# Mutating a minibinder against a DjlA N-terminal domain protein

The target was the co-chaperone DjlA N-terminal domain-containing protein from Alteromonadaceae.

Target sequence: MLKSLLQLFETKESEEQQKHTVELATAALLSEIMRADDNVTDSELKAYKTHLYKQFELSDDELKLLMEEGRMSAEEAVDLVQFTKIINQTCDPDQKRDILEGLWVIAYADNQLAPIEEHTIRRISDLLHVPHSHFIKAKLHVSPEN

Starting binder sequence: PAEELYRAALEVAGRQLDPEDEERFRRIVERLREDPEVGEEIVSIFQVSAARRNPFVARYQSYRLLRKNGFSDEEARLFAKMMKNLMREYLRSQ

All structures and changes in binding were computed rather than measured, and reflect how a structure prediction model judged each mutant's interface.

## Binder helix 4

The first mutant carried Q61L, in helix 4 of the binder, and predicted affinity rose. The glutamine had rested against target Q17 and H20, forming hydrogen bonds to the backbone of target Q17 and to target T21. Leucine gave up those bonds but lay against the same residues. Elsewhere, binder N54 gained a hydrogen bond to target Q82 and binder R77 reached target L65, while binder F56 and V57 lost contact with target E69 and L24, respectively.

Polar side chains also present carbon surfaces, and covering these with leucine may have been worth more than hydrogen bonds that compete with water. The Q61L mutant became the incumbent, the design on which further mutations were made and against which they were judged.

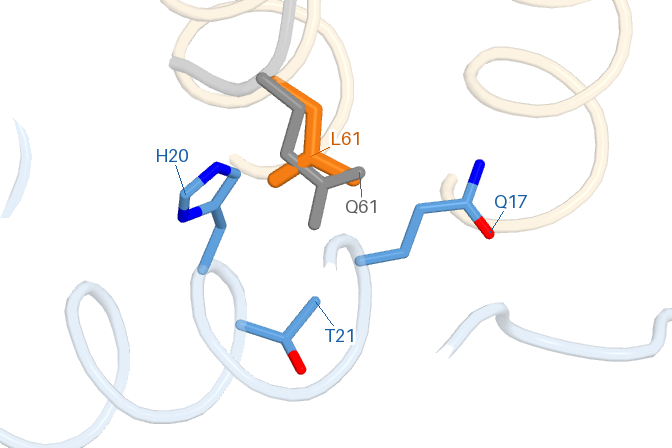
Q61L is shown with the old side chain in gray, the new one in orange, and target Q17, H20 and T21 in blue. Here and below, any dashes link polar atoms that lie close in one sampled model; the text goes by what most predictions agree on, which may be fewer bonds.

R64L, a turn farther along helix 4, was predicted to be harmless. The arginine had lain against target H20 and E62 and formed salt bridges with target E23 and E62, whereas leucine kept only the H20 contact. Binder N54, L61 and R77 also lost their links to target Q82, T21 and L65, respectively. The salt bridges may have offered little net benefit, as often happens when charged groups must shed water to pair. With no gain, the mutation was not kept.

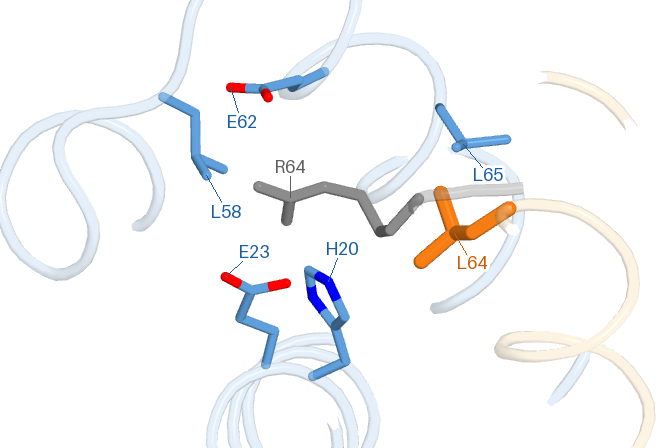
R64L is shown with target H20, E23, L58, E62 and L65.

The next mutant combined F56L and Y60D, both in helix 4, and predicted affinity fell sharply. In the incumbent, binder F56 covered target M72, S73 and E76. Binder Y60 sat among target H20, E23, L24, L66 and E69, with a hydrogen bond to E23. The mutant could not be placed reliably on the target, so its contacts were unknown. Putting a short, negative side chain near glutamates was a plausible cause, but its effect could not be separated from the loss of the ring at position 56. Both mutations were discarded.

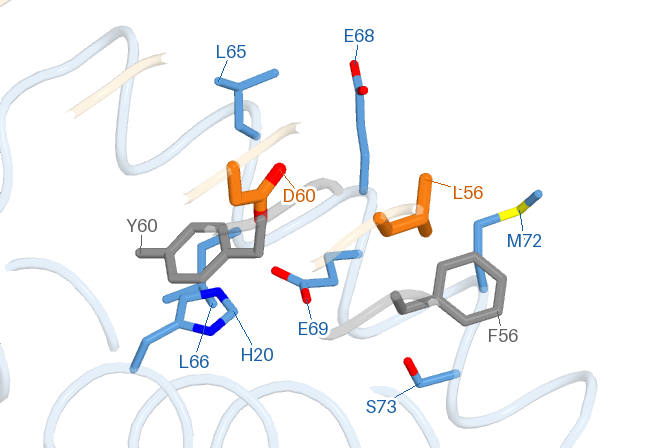
Y60D and F56L are shown with target H20, L65, L66, E68, E69, M72 and S73.

For L61K, the predicted effect was strongly negative. Leucine had fitted against target Q17, H20 and T21, and no dependable arrangement of the complex emerged with lysine. A charge in this partly covered site may have been too costly to remove from water. The incumbent kept L61.

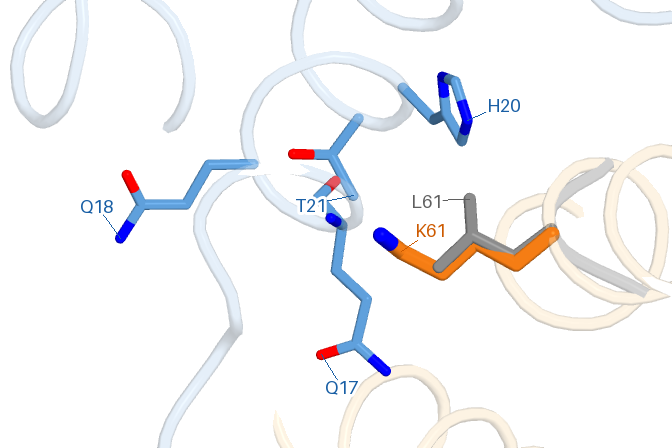
L61K, laid onto the earlier design's pose, is shown with target Q17, Q18, H20 and T21.

Pairing S44P in helix 3 with Y60F in helix 4 gave much lower predicted affinity. Binder S44 had formed a hydrogen bond to target Q17, and binder Y60 to target E23. Neither replacement has a hydroxyl group, and proline can also distort a helix because it lacks a backbone amide hydrogen. Either mutation could have been responsible, and the mutant's position was too uncertain to offer a clue. Neither was retained.

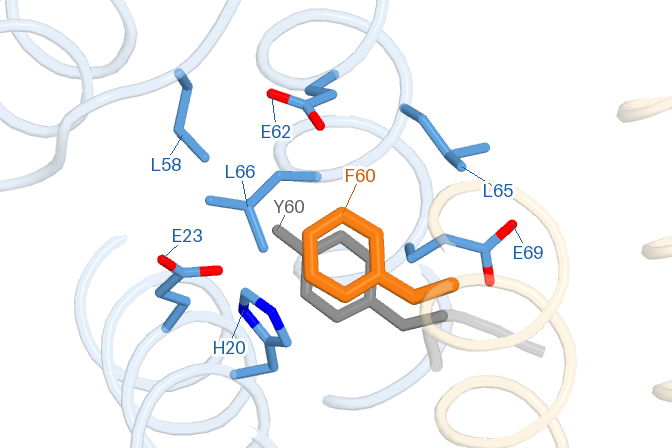
Y60F is shown with target H20, E23, L58, E62, L65, L66 and E69.

## Binder helices 1, 4 and 5

E4S in helix 1 and Y90H in helix 5 were together predicted to be very harmful. Binder E4 had only grazed the first few residues of the target, while binder Y90 had leaned on target L2, K3 and L6. The mutant yielded no trustworthy complex. A more polar ring might suit those leucines poorly, and serine might weaken helix 1, but the old contacts did not explain so large a loss. The incumbent stood.

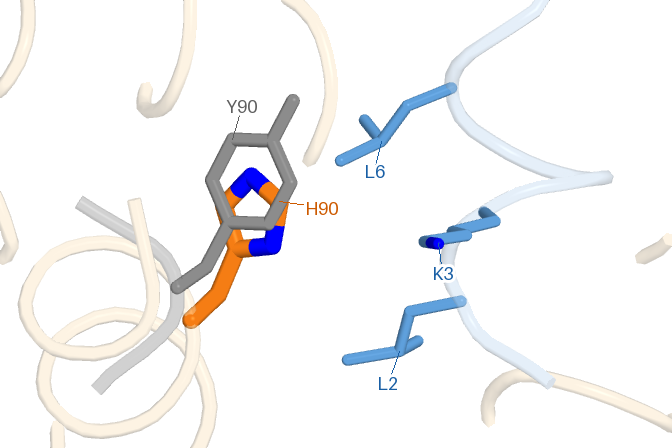
Y90H is shown with target L2, K3 and L6.

With Y60I in helix 4 and R77Y in helix 5, predicted affinity fell steeply. Isoleucine removed the ring that had lain among target H20, L24 and L66, along with the hydroxyl that bonded to target E23. Tyrosine at position 77 replaced an arginine that had touched target L65 and paired with target E68. The new contacts could not be assigned, and the mutant was dropped. Every replacement of binder Y60 had fared badly, which suggested that the tyrosine mattered, although each had come with a second mutation.

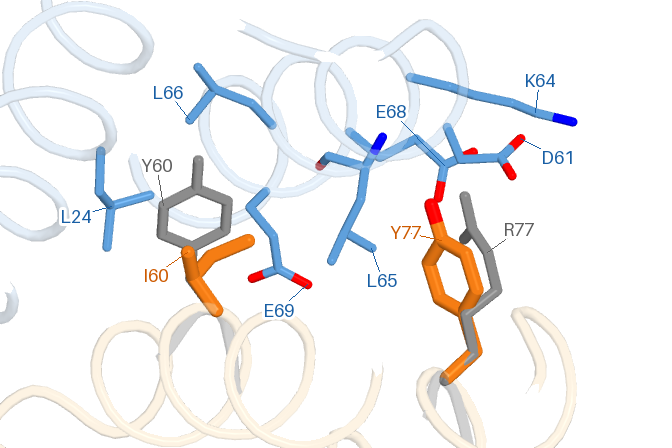
Y60I and R77Y, laid onto the earlier design's pose, are shown with target L24, D61, K64, L65, L66, E68 and E69.

The single mutation R64H, in helix 4, had a large negative predicted effect and was not kept. Histidine is shorter than arginine and mostly uncharged, so it was unlikely to preserve the salt bridges to target E23 and E62. Yet leucine had lost those bridges without penalty, so their absence alone could not be the reason. The rigid, polar ring may have fitted poorly beside target H20, but without a reliable structure this remained a guess.

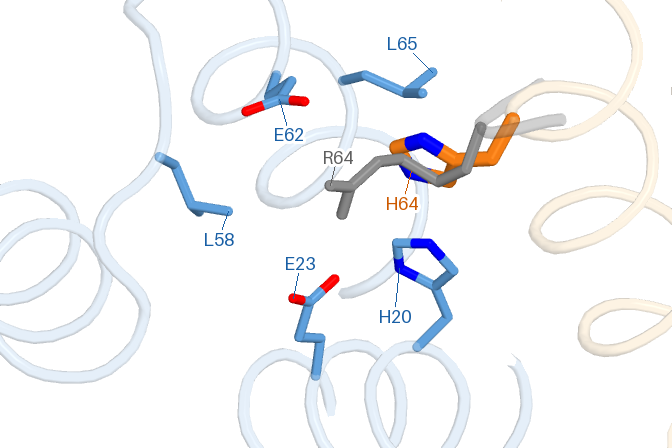
R64H is shown with target H20, E23, L58, E62 and L65.

## The junction of binder helices 3 and 4

R52H changed a residue near the end of helix 3, and predicted affinity rose sharply. Arginine had formed a salt bridge with target E13 and a hydrogen bond to target Q89, and had touched target I86. Histidine formed hydrogen bonds to E13 and Q89 and settled against target E13, T21 and I86.

Its neighbours adjusted as well. The hydrogen bond from binder N54 moved to the backbone of target Q82, binder F56 exchanged target M72 for A77 and F83, and binder Y60 lay less closely against target E23. The compact ring may have allowed a snugger fit while still satisfying the polar partners. The new incumbent carried Q61L and R52H.

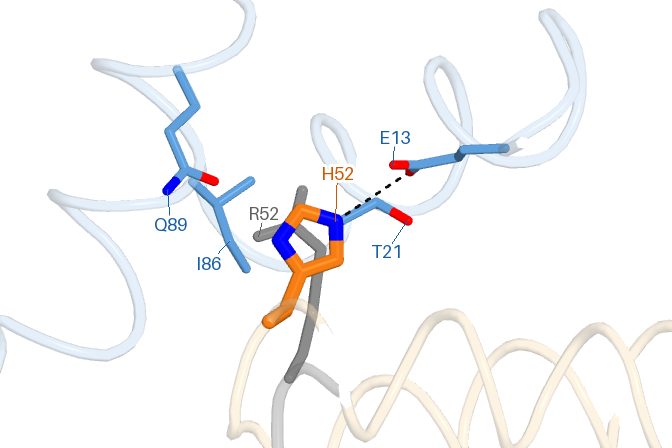
R52H is shown with target E13, T21, I86 and Q89.

F56M, near the start of helix 4, left predicted affinity about the same. Methionine preserved the phenylalanine's contacts with target S73, A77 and F83 but not with target E76, and binder H52 drew away from target T21. A flexible nonpolar chain apparently served about as well as an aromatic ring here. The incumbent was unchanged.

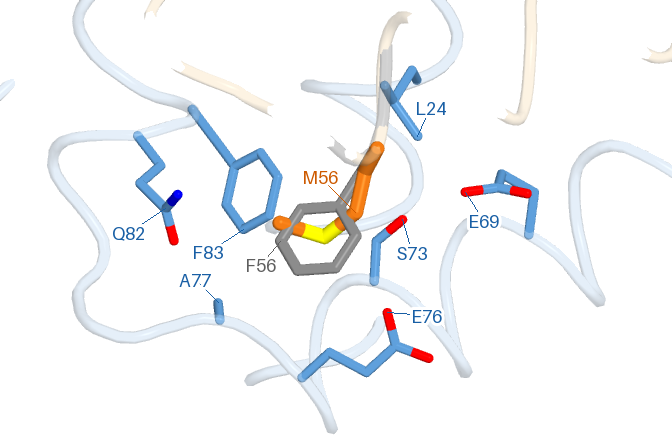
F56M is shown with target L24, E69, S73, E76, A77, Q82 and F83.

## The target's N-terminal helix

For Y90L, in binder helix 5, the predicted effect was neutral. Tyrosine had spanned target L2, K3 and L6, whereas leucine reached only L6, and binder Q47 lost its own contact with that residue. The full breadth of the tyrosine therefore seemed unnecessary in this design. The mutation was not carried forward.

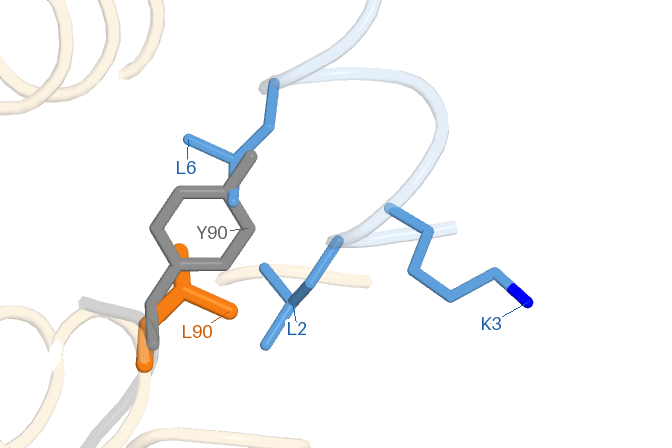
Y90L is shown with target L2, K3 and L6.

A mutant with A50Q in helix 3 and L86I in helix 5 showed essentially no change in predicted affinity. The longer glutamine lay against target L6, which alanine had scarcely reached. Conversely, isoleucine only brushed target L2, where leucine had made firm contact. A gain and a loss may have cancelled, or neither contact may have mattered much. The pair was set aside.

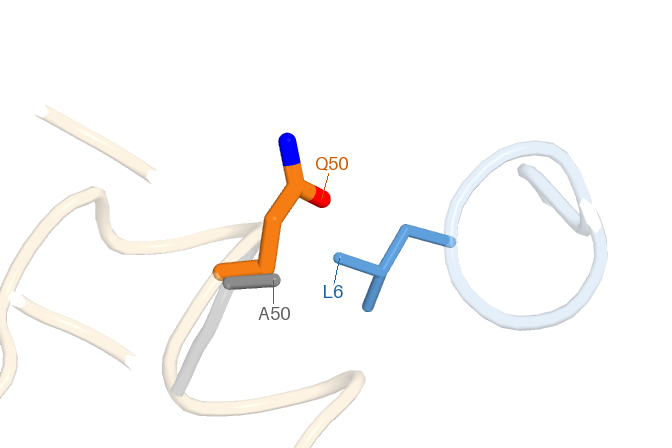
A50Q is shown with target L6.

Y90N was predicted to be harmless. Of the tyrosine's contacts with target L2, K3 and L6, the small polar asparagine retained only L2. Since position 90 accepted both leucine and asparagine, simple loss of tyrosine was a weak explanation for the earlier result with E4S and Y90H. That mutant had lacked R52H, however, so the comparison did not establish E4S as the cause. The incumbent kept Y90.

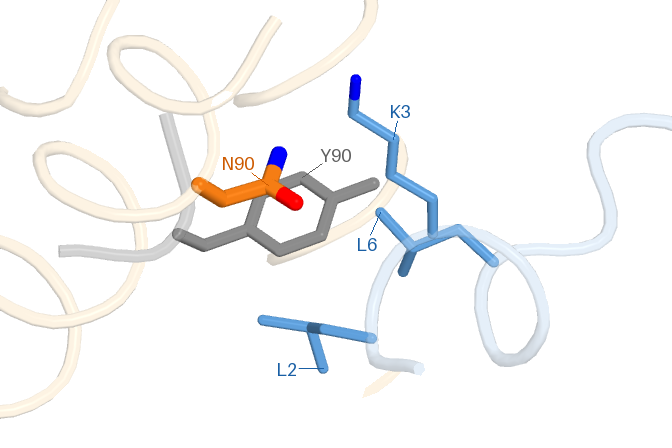
Y90N is shown with target L2, K3 and L6.

## Binder helix 4 and its flanks

F56H and S62T were introduced together in helix 4, and predicted affinity was higher. Phenylalanine had rested on target S73, E76, A77 and F83. Histidine instead formed hydrogen bonds to target E69 and E76 while touching target M72 and S73. Neither serine nor threonine at binder position 62 made a lasting contact with the target.

Binder N54 gained a hydrogen bond to target S73, and binder R59 and Y60 closed on target L65 and E23, respectively. Binder F46 left target L2, and binder H52 lost its close fit against target E13 and T21, though it still bonded to E13. A ring able to donate hydrogen bonds plausibly suited the acidic surface, but an indirect contribution from S62T could not be excluded. Both mutations joined Q61L and R52H in the incumbent.

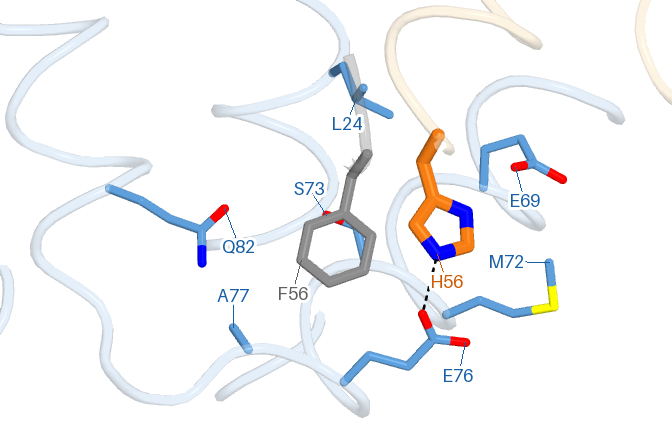
F56H is shown with target L24, E69, M72, S73, E76, A77 and Q82.

With R64K, predicted affinity held steady. Lysine maintained the salt bridges to target E23 and E62 and still touched target H20, but it lost arginine's hydrogen bond to H20 and its close fit against E62. Binder F46 and H52 settled back against target L2 and E13, respectively. Arginine, lysine and leucine all offer an aliphatic stretch that histidine lacks, which may explain the pattern at this position better than charge does. R64 was retained.

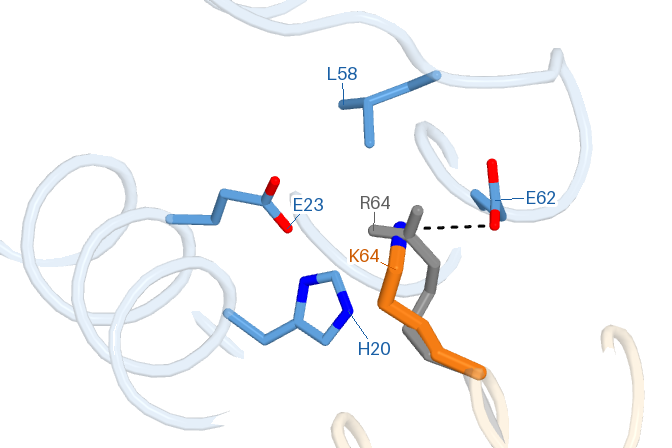
R64K is shown with target H20, E23, L58 and E62.

The next mutant joined N54W, in the loop before helix 4, with D73A in helix 5, and the predicted effect was neutral. Like asparagine, tryptophan formed a hydrogen bond to target S73, and it also spread across target L24, A25, S73, F83 and I86. Alanine removed a negative charge from beside target D61. Binder Y63 gained a hydrogen bond to that aspartate and binder Y90 reached target L2, while binder V57 and L61 lost target L24 and T21, respectively.

Added nonpolar contact and relief of repulsion both looked favorable, so the contacts did not fully explain the result. Tryptophan may partly have taken over surface that its neighbours already covered. Neither mutation was adopted.

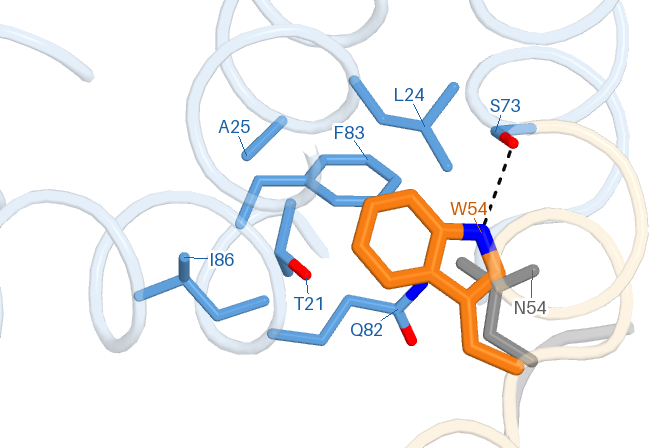
N54W is shown with target T21, L24, A25, S73, Q82, F83 and I86.

L61K was then made in the current incumbent, and predicted affinity fell, though less severely than in the earlier background. Where leucine had lain against target Q17, H20 and T21, lysine left H20, formed hydrogen bonds to Q17 and T21, and made a salt bridge with target E13. Binder F46 and Q47 gained contact with target L2 and F9, respectively. However, binder S44 lost its hydrogen bond to target Q17, and binder H52 its bond to target E13. Lysine seemed to compete for partners already in use, while also bringing a charge into a site that suited leucine. L61 stayed.

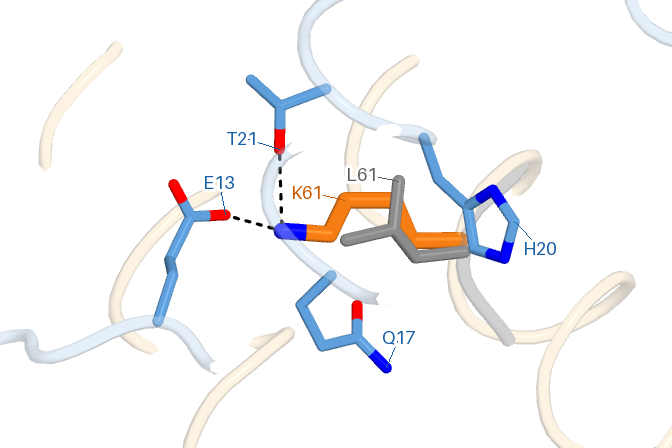
L61K is shown with target E13, Q17, H20 and T21.

A50D in helix 3 and Y63R in helix 4 were together predicted to be harmless. Aspartate lost the contact that alanine by then made with target L6. Tyrosine had rested on target E62 and L65, whereas arginine lay along target L65 and E69 and formed salt bridges with target E68 and E69.

The binder also shifted on the target. Among other changes, binder H56 lost its hydrogen bond to target E69 and touched target F83, binder N54 switched from target S73 to the backbone of target Q82, and binder A8 left target L2. The new interactions may simply have replaced old ones of similar worth, and the incumbent remained.

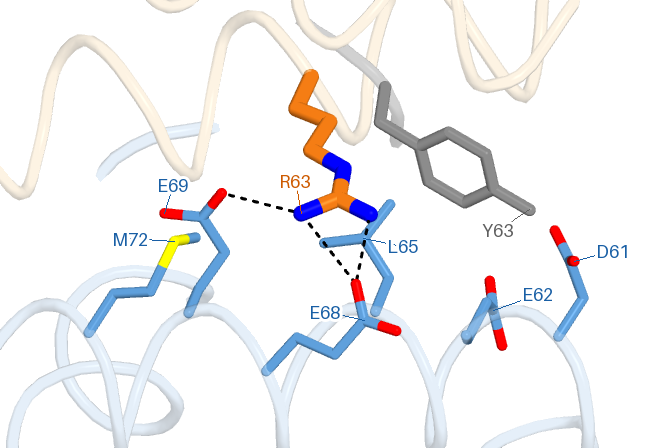
Y63R is shown with target D61, E62, L65, E68, E69 and M72.

## The interface as a whole

The best design carried R52H, F56H, Q61L and S62T. Its predicted affinity was much higher than that of the starting binder, and its interface was modelled with confidence.

Final binder sequence: PAEELYRAALEVAGRQLDPEDEERFRRIVERLREDPEVGEEIVSIFQVSAAHRNPHVARYLTYRLLRKNGFSDEEARLFAKMMKNLMREYLRSQ

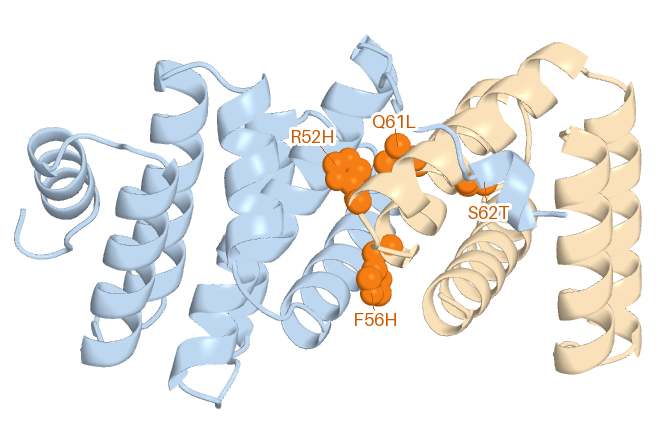
The final complex is shown with the target in pale blue, the binder in pale orange, and the side chains that differ from the start as orange spheres.

The predictions favored an interface carried by binder helix 4 and the end of helix 3. The clearest preferences, each isolated by a single mutation, were for histidine at position 52, beside target E13 and I86, and for nonpolar leucine at position 61, against target Q17, H20 and T21. They also favored a hydrogen-bonding histidine at position 56, facing target E69 and E76, although it was tested only with S62T. Tyrosine at position 60, bonded to target E23, appeared worth preserving, on the evidence of double mutants alone.

Other binder positions allowed more choice. Position 64 accepted arginine, lysine or leucine, and position 90 accepted tyrosine, leucine or asparagine. The predictions argued against lysine at 61 and histidine at 64 and, less certainly, against proline at 44 and the pairing of E4S with Y90H. They gave no advantage to mutants whose extra bulk or new salt bridges came at the expense of contacts that neighbouring residues already made.